Scientist: The target is a PilZ domain-containing protein from Sphingomonas: MHSDLRRELRVQVCIESVMGSSMLGKRKVELLDISNLGCRVSCSLDVPTGTHVVLTMPSLSPISAQVRWSRQGGLGLRFATPLHPLVLERIVVLNRPH

The starting nanobody, numbered sequentially along its chain, is: QVQLQESGGGLVQPGGSLRLSCAASGTDYVIPIMGWYRQAPGKERELVASIALYGITEYAESVEGRFTISRDNVKNTLYLQMNSLKPEDTAMYYCRDEIGDSWGQGTQVTVSS

Structure prediction before any mutation:
């Protein structure tokens, strides 16, 4: 049986970041998980689906994303461009817990 | 809580090969950094090799060129291919989730003529 195509390989993380948009300004958020297609962040605001945001992790260039869902203190973000596998690996290695 | 189970150890002659496996369970996430460690009697546990999600690896100098670490992200399984084995490779080999700080119980590798 081949892998289910809906299965997205997600990594659990704990990365303090800055999320910004013209409507919301800049907010500190924490990334809770990430894949090449998107991430989940903590955020107490209810942000409308479709909102464009920019996510900035420490020591990395800003990443454009769009809010896919907002509920229960969290946001699901889809990256405007899927992350290259090596970019995702670098994020994980640079932000590993000690 | 991640559980790790090693297998593939055994007795082998010098110059032989073994392949170790470590199956991870207890999580729906891919484990982002995993490693193999070893401990010989009377010695401290040492890193043998580590591997990140898509290919960044690190090897102990004593095994570089002879051992190859690899992983299957779909199965959440870690491997160690050990070639050109030497008596000094004799040790208990442990799998580790570097993020969650979880260890397997180990698999014995004995290299003896």
């Amino acid at each position: 049986m081949h892998s289910d195509l809906r299965r997205e390989l997600r990594v659990q993380v704990c990365i303090e970041s800055v999320m910004g948009s013209s409507m919301l300004g800049k907010r500190k958020v924490e990334l809770l998980d990430i894949s090449n297609l998107g991430c989940r962040v903590s955020c107490s605001l209810d942000v409308p689906t479709g909102t464009h945001v920019v996510l900035t992790m420490p020591s990395l260039s800003p990443i454009s994303a769009q809010v896919r869902w907002s509920r229960q203190g969290g946001l699901g973000l889809r990256f405007a461009t899927p992350l290259h596998p090596l970019v995702l690996e670098r994020i994980v290695v640079l932000n590993r817990p000690h | 809580q991640v559980q790790l189970q090693e297998s593939g150890g055994g007795l082998v002659q010098p110059g032989g090969s073994l392949r170790l496996s470590c199956a991870a369970s207890g999580t729906d996430y891919v484990i982002p950094i995993m490693g193999w460690y070893r401990q010989a009697p009377g010695k401290e546990r040492e890193l043998v090799a580590s591997i990140a999600l898509y290919g960044i690896t690190e090897y102990a100098e004593s095994v570089e060129g002879r051992f190859t670490i690899s992983r299957d992200n779909v199965k959440n399984t870690l491997y160690l291919q050990m070639n050109s084995l030497k008596p000094e490779d004799t040790a208990m080999y442990y799998c580790r989730d570097e993020i969650g700080d979880s260890w397997g119980q180990g698999t014995q590798v004995t290299v003896s003529s």

Colleague: Every structure and binding effect we discuss is computed rather than measured.

Scientist: How does the binder variant I33→L/A52→S stack up against the starting design?

Colleague: Roughly level in predicted binding, so the start remains our baseline. It has no reliable bound model for comparison. In the variant, S52 in CDR2 hydrogen-bonds to target E89 and L33 in CDR1 grazes target R96, with no evident benefit.

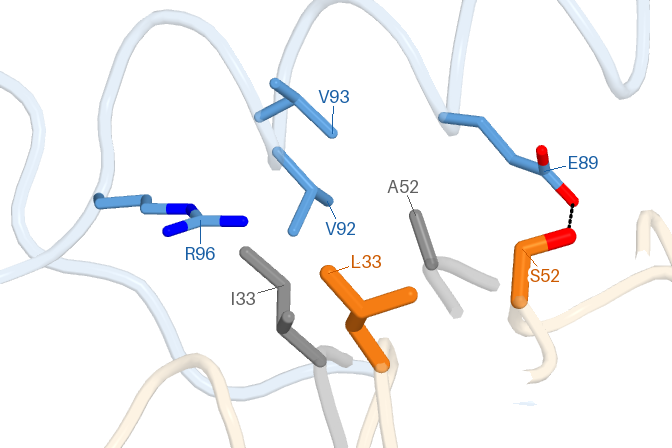
I33→L/A52→S is shown with target E89, V92, V93 and R96, with old side chains gray, new ones orange and target residues blue. Only one of the repeated predictions is pictured each time, with dashes for its possible hydrogen bonds; the text follows the consensus of the predictions, so the two can differ.

Scientist: What does P32→I/I56→T do to recognition of the target?

Colleague: Recognition is predicted to suffer. CDR1 loses a rigid proline and CDR2 trades a hydrophobic side chain for a polar one, but without a dependable pose I can't blame either.

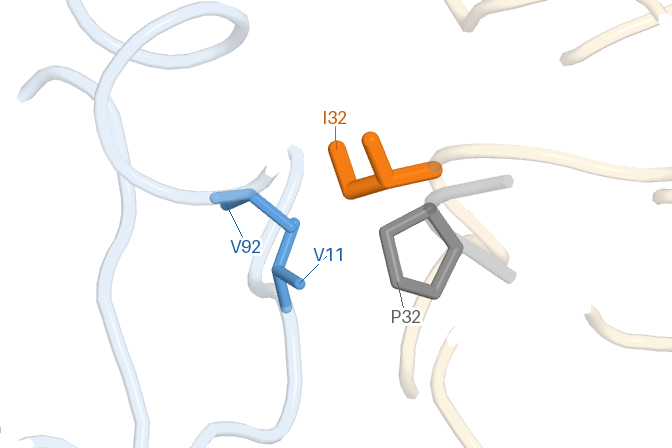
Binder swap P32→I is shown with target V11 and V92.

Scientist: Which way does binding move with Y29→F/Y54→R?

Colleague: Downward, in the prediction. CDR1 loses a hydroxyl, while CDR2 exchanges an aromatic ring for a positive charge. The binder's placement is too uncertain to say which matters.

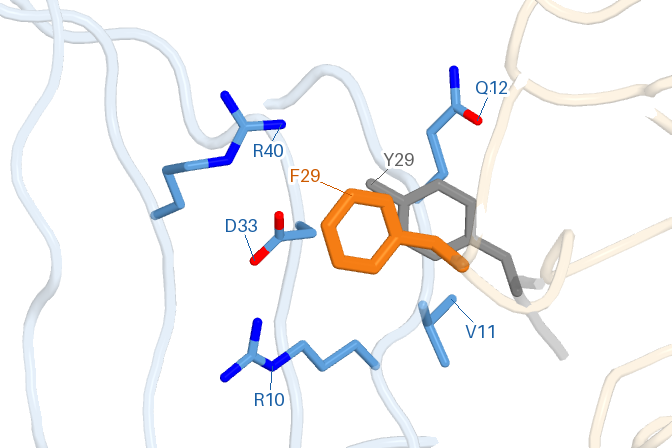
Binder swap Y29→F is shown with target R10, V11, Q12, D33 and R40.

Scientist: Which binds more strongly, D28→T/Y54→F or the baseline?

Colleague: Neither; their computed binding looks equivalent. Removing a negative charge from CDR1 and a hydroxyl from CDR2 leaves the pose unresolved.

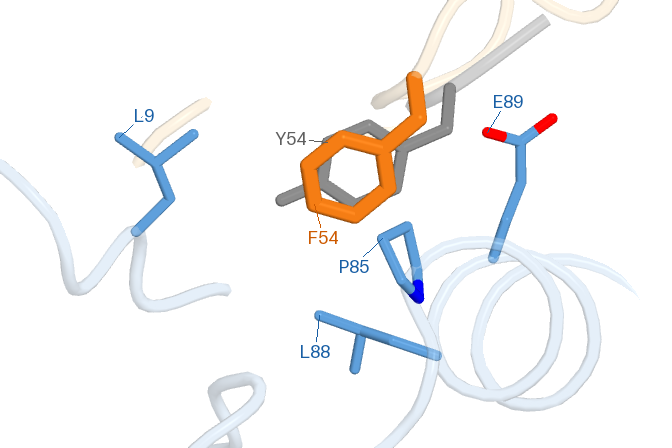
Binder swap Y54→F is shown with target L9, P85, L88 and E89.

Scientist: Would you expect Y29→P/Y54→F to help the binder engage?

Colleague: No, I'd expect it to hinder engagement. Proline removes an aromatic ring and restricts the CDR1 backbone, which may be the cost, though there are no trustworthy contacts to check.

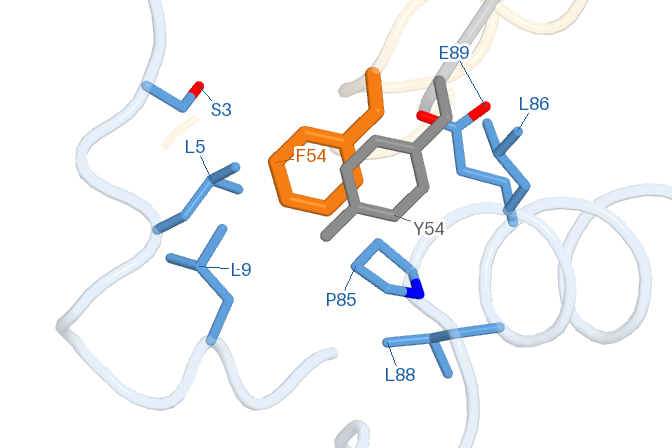
Binder swap Y54→F appears with target residues including L5, L9, P85 and E89.

Scientist: How does Y29→D/V30→W compare with the baseline?

Colleague: It is predicted to fall behind. The swaps put an acid beside a bulky ring in CDR1, but no settled pose emerges to explain the loss.

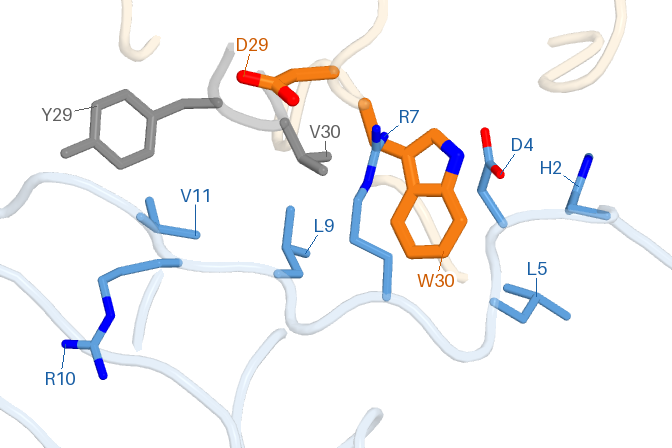
Y29→D/V30→W appears with target residues including R7, L9, R10 and V11.

Scientist: Can you help me understand how Y29→F/L53→F affects recognition?

Colleague: Modelled recognition is essentially unchanged. With a new phenylalanine in both CDR1 and CDR2, it is still unclear where the binder sits.

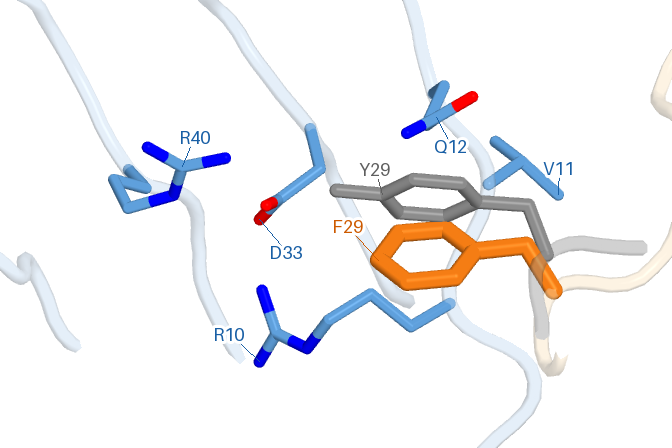
Binder swap Y29→F is drawn with target R10, V11, Q12, D33 and R40.

Scientist: In which direction, if any, does V30→P/Y54→F shift binding?

Colleague: Predicted binding deteriorates. Proline leaves binder position 30 without a backbone NH to donate a hydrogen bond, but with the pose uncertain, that is only a possible cause.

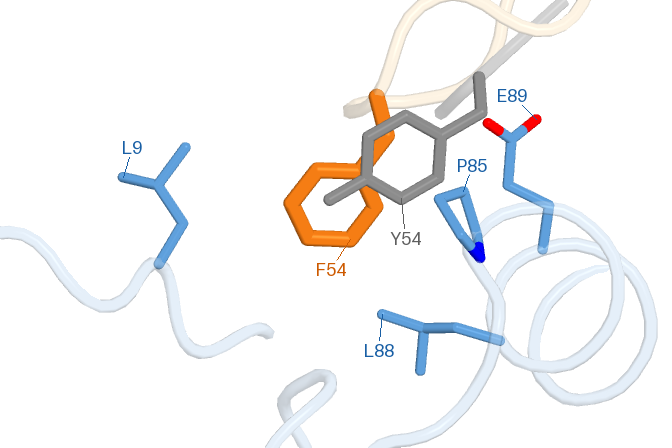
Binder swap Y54→F is drawn with target L9, P85, L88 and E89.

Scientist: How would you rank I33→N/L53→M against the baseline?

Colleague: About equal in predicted strength. CDR1 gains a polar amide and CDR2 a more flexible hydrophobic side chain, and neither can be placed reliably on the target.

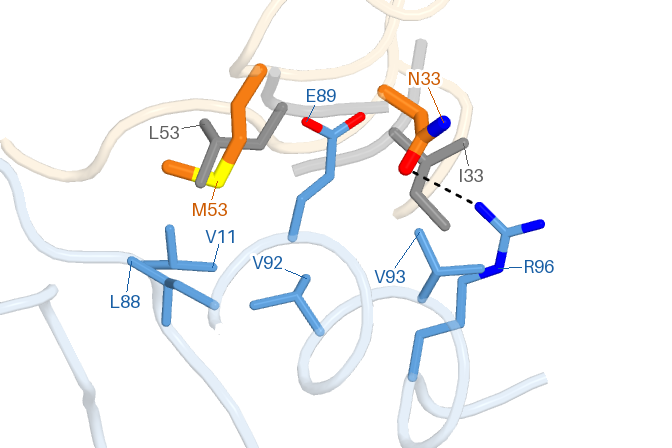
I33→N/L53→M is shown with target V11, L88, E89, V92, V93 and R96.

Scientist: Should V30→Q/P32→M help engagement?

Colleague: No, it is expected to hurt, so the start is still the baseline. Two long, flexible side chains and a lost proline might loosen CDR1, but I have no firm contacts to support that.

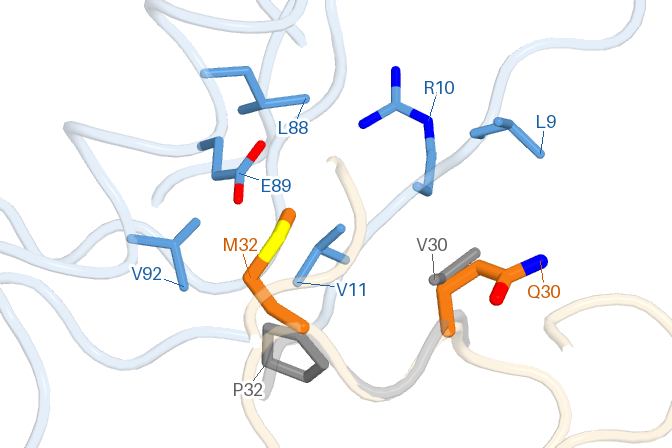
V30→Q/P32→M appears with target residues including R10, V11 and V92.

Scientist: Where does V30→T/G55→T stand against the baseline?

Colleague: Far ahead in predicted binding, and it becomes the new baseline. The previously uncertain pose is now defined. In CDR1, T30 rests against target V11 and makes a backbone-to-backbone hydrogen bond with target R10. In CDR2, T55 hydrogen-bonds to target E89 through both backbone and side chain.

Threonine favors an extended backbone and offers a hydroxyl well suited to a carboxylate, so both swaps could contribute. They arrive together, so neither gets sole credit.

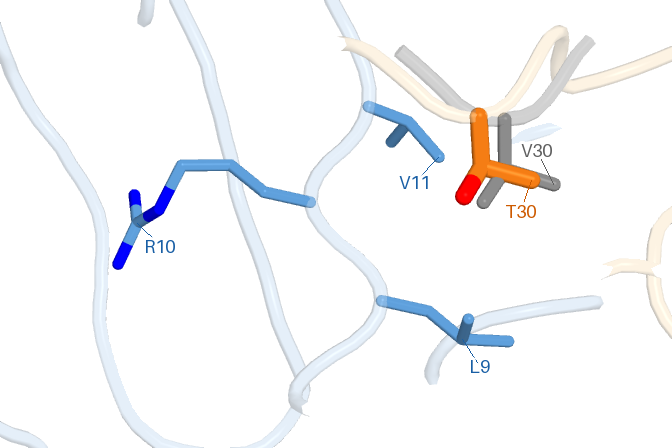
Binder swap V30→T is shown with target L9, R10 and V11.

Scientist: What happens to recognition with L53→K/I56→M?

Colleague: It is predicted to suffer badly, and the pose becomes unreliable. In the baseline's CDR2, L53 nestles against target V11, L88 and E89, and I56 against target E89 and V93. Both backbones hydrogen-bond to that glutamate. Lysine might seem a good partner for it, but burying a charge beside valine and leucine is probably costly. The methionine may share the blame.

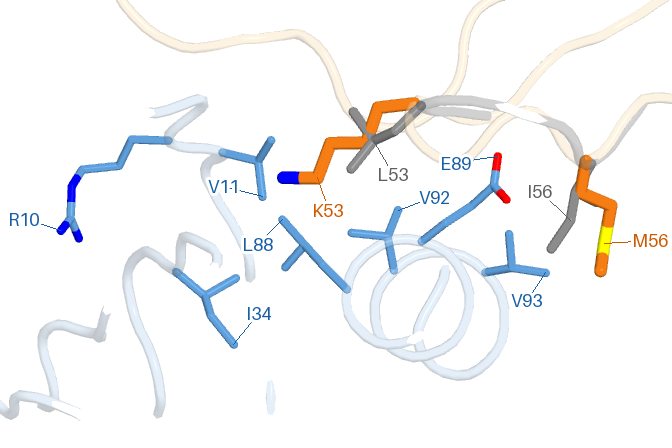
L53→K/I56→M is overlaid on the baseline's pose, with target residues including V11, L88, E89 and V93.

Scientist: Does binding go up, down or nowhere with Y29→L/I99→Y?

Colleague: Up, by prediction, and both swaps join the baseline. In CDR3, I99 touched target R96 and P97. Y99 keeps those, reaches target V13 and V92, and hydrogen-bonds to the target backbone at V92 and N95. In CDR1, L29 still lies against target R10, Q12 and D33, but gives up tyrosine's contact with V11 and its hydrogen bonds to D33 and R40.

Elsewhere, binder T30 gains a backbone pairing with target Q12, binder P32 meets that same residue, and binder E98 meets target R96, while binder I33 loses target V92. Wider CDR3 coverage and closer CDR1 pairing may together outweigh the losses.

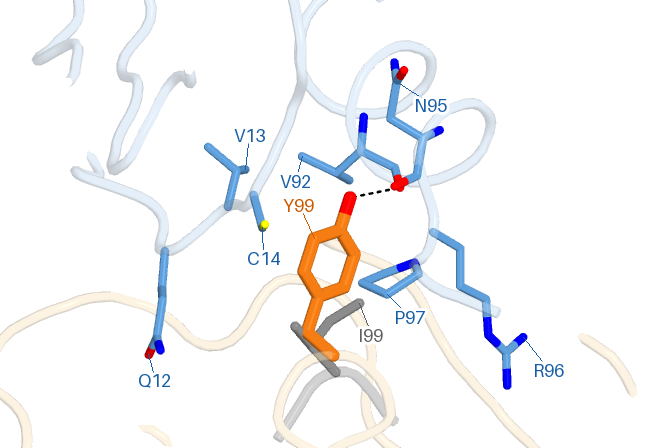
Binder swap I99→Y appears with target residues including V13, V92, N95, R96 and P97.

Scientist: Which is stronger, L29→N/Y99→Q or the baseline?

Colleague: They are predicted to be about equivalent, so the baseline stays. Binder N29 keeps target R10 and Q12, adding a hydrogen bond to the latter, but loses D33. Binder Q99 touches target Q12, V13 and P97, giving up tyrosine's hydrogen bonds and its packing against V92 and R96. Binder T30 also gains target L9, while binder E98 stops packing against target R96. These trades may simply cancel.

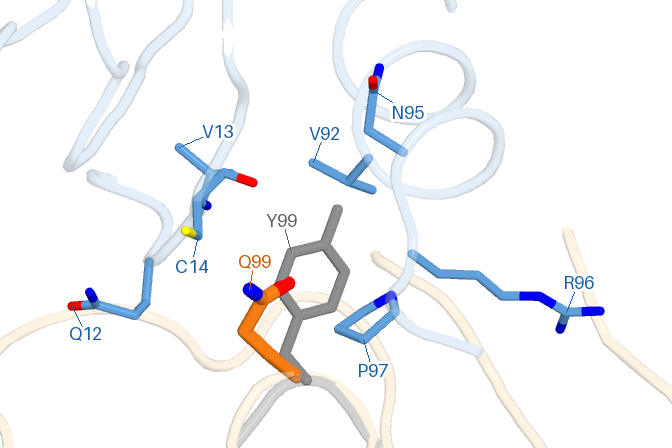
Binder swap Y99→Q appears with target residues including Q12, V13, V92 and P97.

Scientist: Would L53→F/I56→T help the binder engage?

Colleague: No, it is expected to hinder it, and neither swap is kept. Binder F53 has leucine's neighbors but loses the backbone hydrogen bond to target E89. Binder T56 keeps its backbone bond to that glutamate and adds a side-chain one, but loses isoleucine's packing there and on target V93. Binder Y54 also loses target L9. The extra polar bond apparently cannot make up for a poorer CDR2 fit.

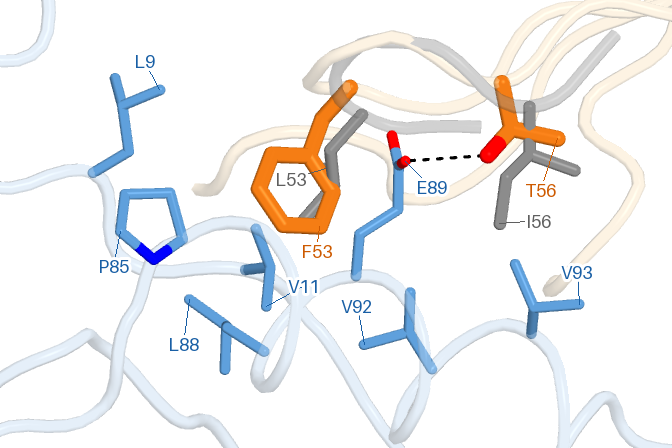
L53→F/I56→T appears with target residues including V11, L88, E89 and V93.

Scientist: How does P32→F/Y54→K affect recognition?

Colleague: Predicted recognition drops sharply, leaving no credible pose, so the baseline holds. There, binder P32 fits against target V11, Q12 and V92, and binder Y54 spreads across target L5, L9, P85, L86 and E89. Phenylalanine may crowd the first site, and lysine probably suits the largely hydrophobic second site poorly. I can't separate the two effects.

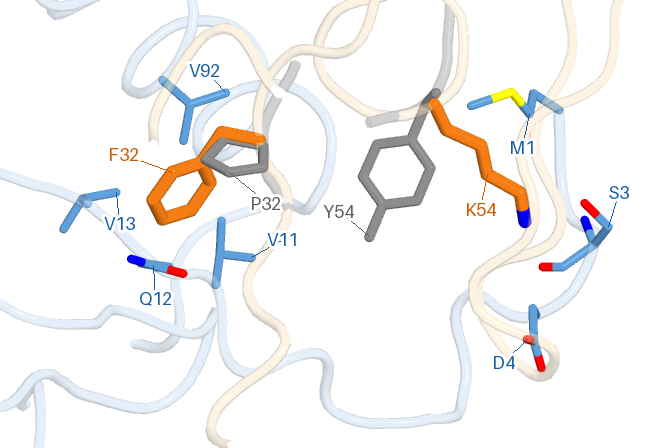
P32→F/Y54→K is overlaid on the baseline's pose, with target residues including D4, V11, Q12 and V92.

Scientist: And which way does E98→Q/Y99→Q move binding?

Colleague: Upward in the prediction, so both CDR3 swaps are kept. Binder E98 had packing and a salt bridge with target R96; Q98 instead hydrogen-bonds to the backbone of target P97. Binder Q99 again trades tyrosine's hydrogen bonds and broader reach for contact with target Q12, V13 and P97.

The contacts alone don't explain the gain, though a neutral amide may cost less to strip of water than a carboxylate. Y99→Q came out level alongside L29→N, which hints that Q98 matters, but no variant isolates it.

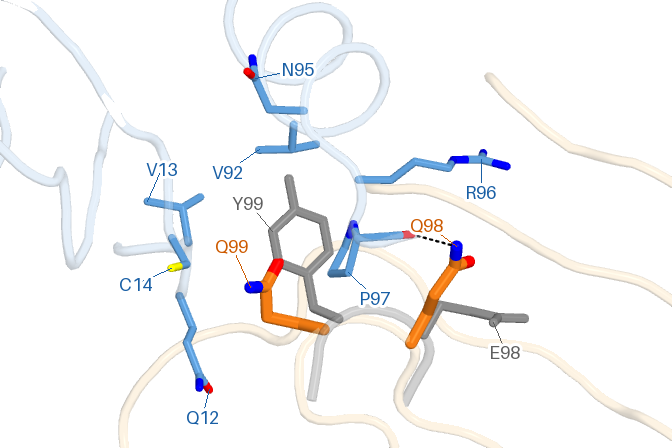
E98→Q/Y99→Q appears with target residues including Q12, V13, R96 and P97.

Scientist: Which design is best overall?

Colleague: That one, carrying Y29→L/V30→T/G55→T/E98→Q/I99→Q. It is predicted to bind far better than the start, with a confidently modelled interface: QVQLQESGGGLVQPGGSLRLSCAASGTDLTIPIMGWYRQAPGKERELVASIALYTITEYAESVEGRFTISRDNVKNTLYLQMNSLKPEDTAMYYCRDQQGDSWGQGTQVTVSS

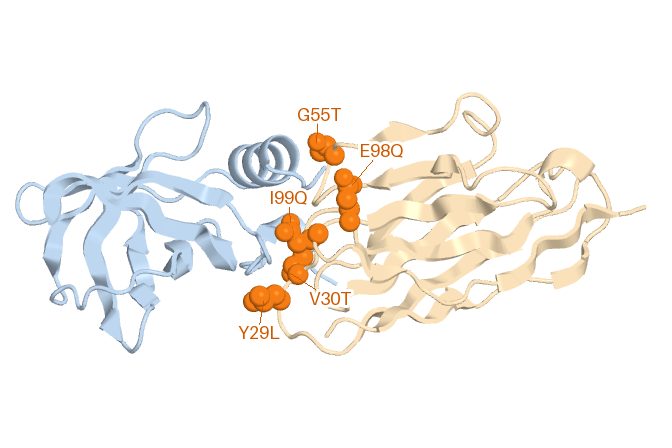
The final complex is shown with the target pale blue, the binder pale orange and side chains that differ from the start as orange spheres.

Scientist: So what does this target want from a binder?

Colleague: The predictions favor a CDR1 that pairs its backbone with target R10 and Q12, and a CDR2 that surrounds the target's helical E89 with backbone hydrogen bonds from binder positions 53 to 56. Threonines at binder positions 30 and 55, introduced together, suit that arrangement.

Around those bonds, they favor hydrophobic packing from the binder: compact P32, aliphatic L53 and I56, and aromatic Y54. Leucine is accommodated at 29, and neutral glutamines at 98 and 99 suit the region around target P97.

Bearing in mind that every swap came paired, they argue against lysine at 53, positive charge at 54, replacing P32 or I56, and proline or large side chains at 30. An added hydrogen bond or salt bridge does not by itself promise better predicted binding.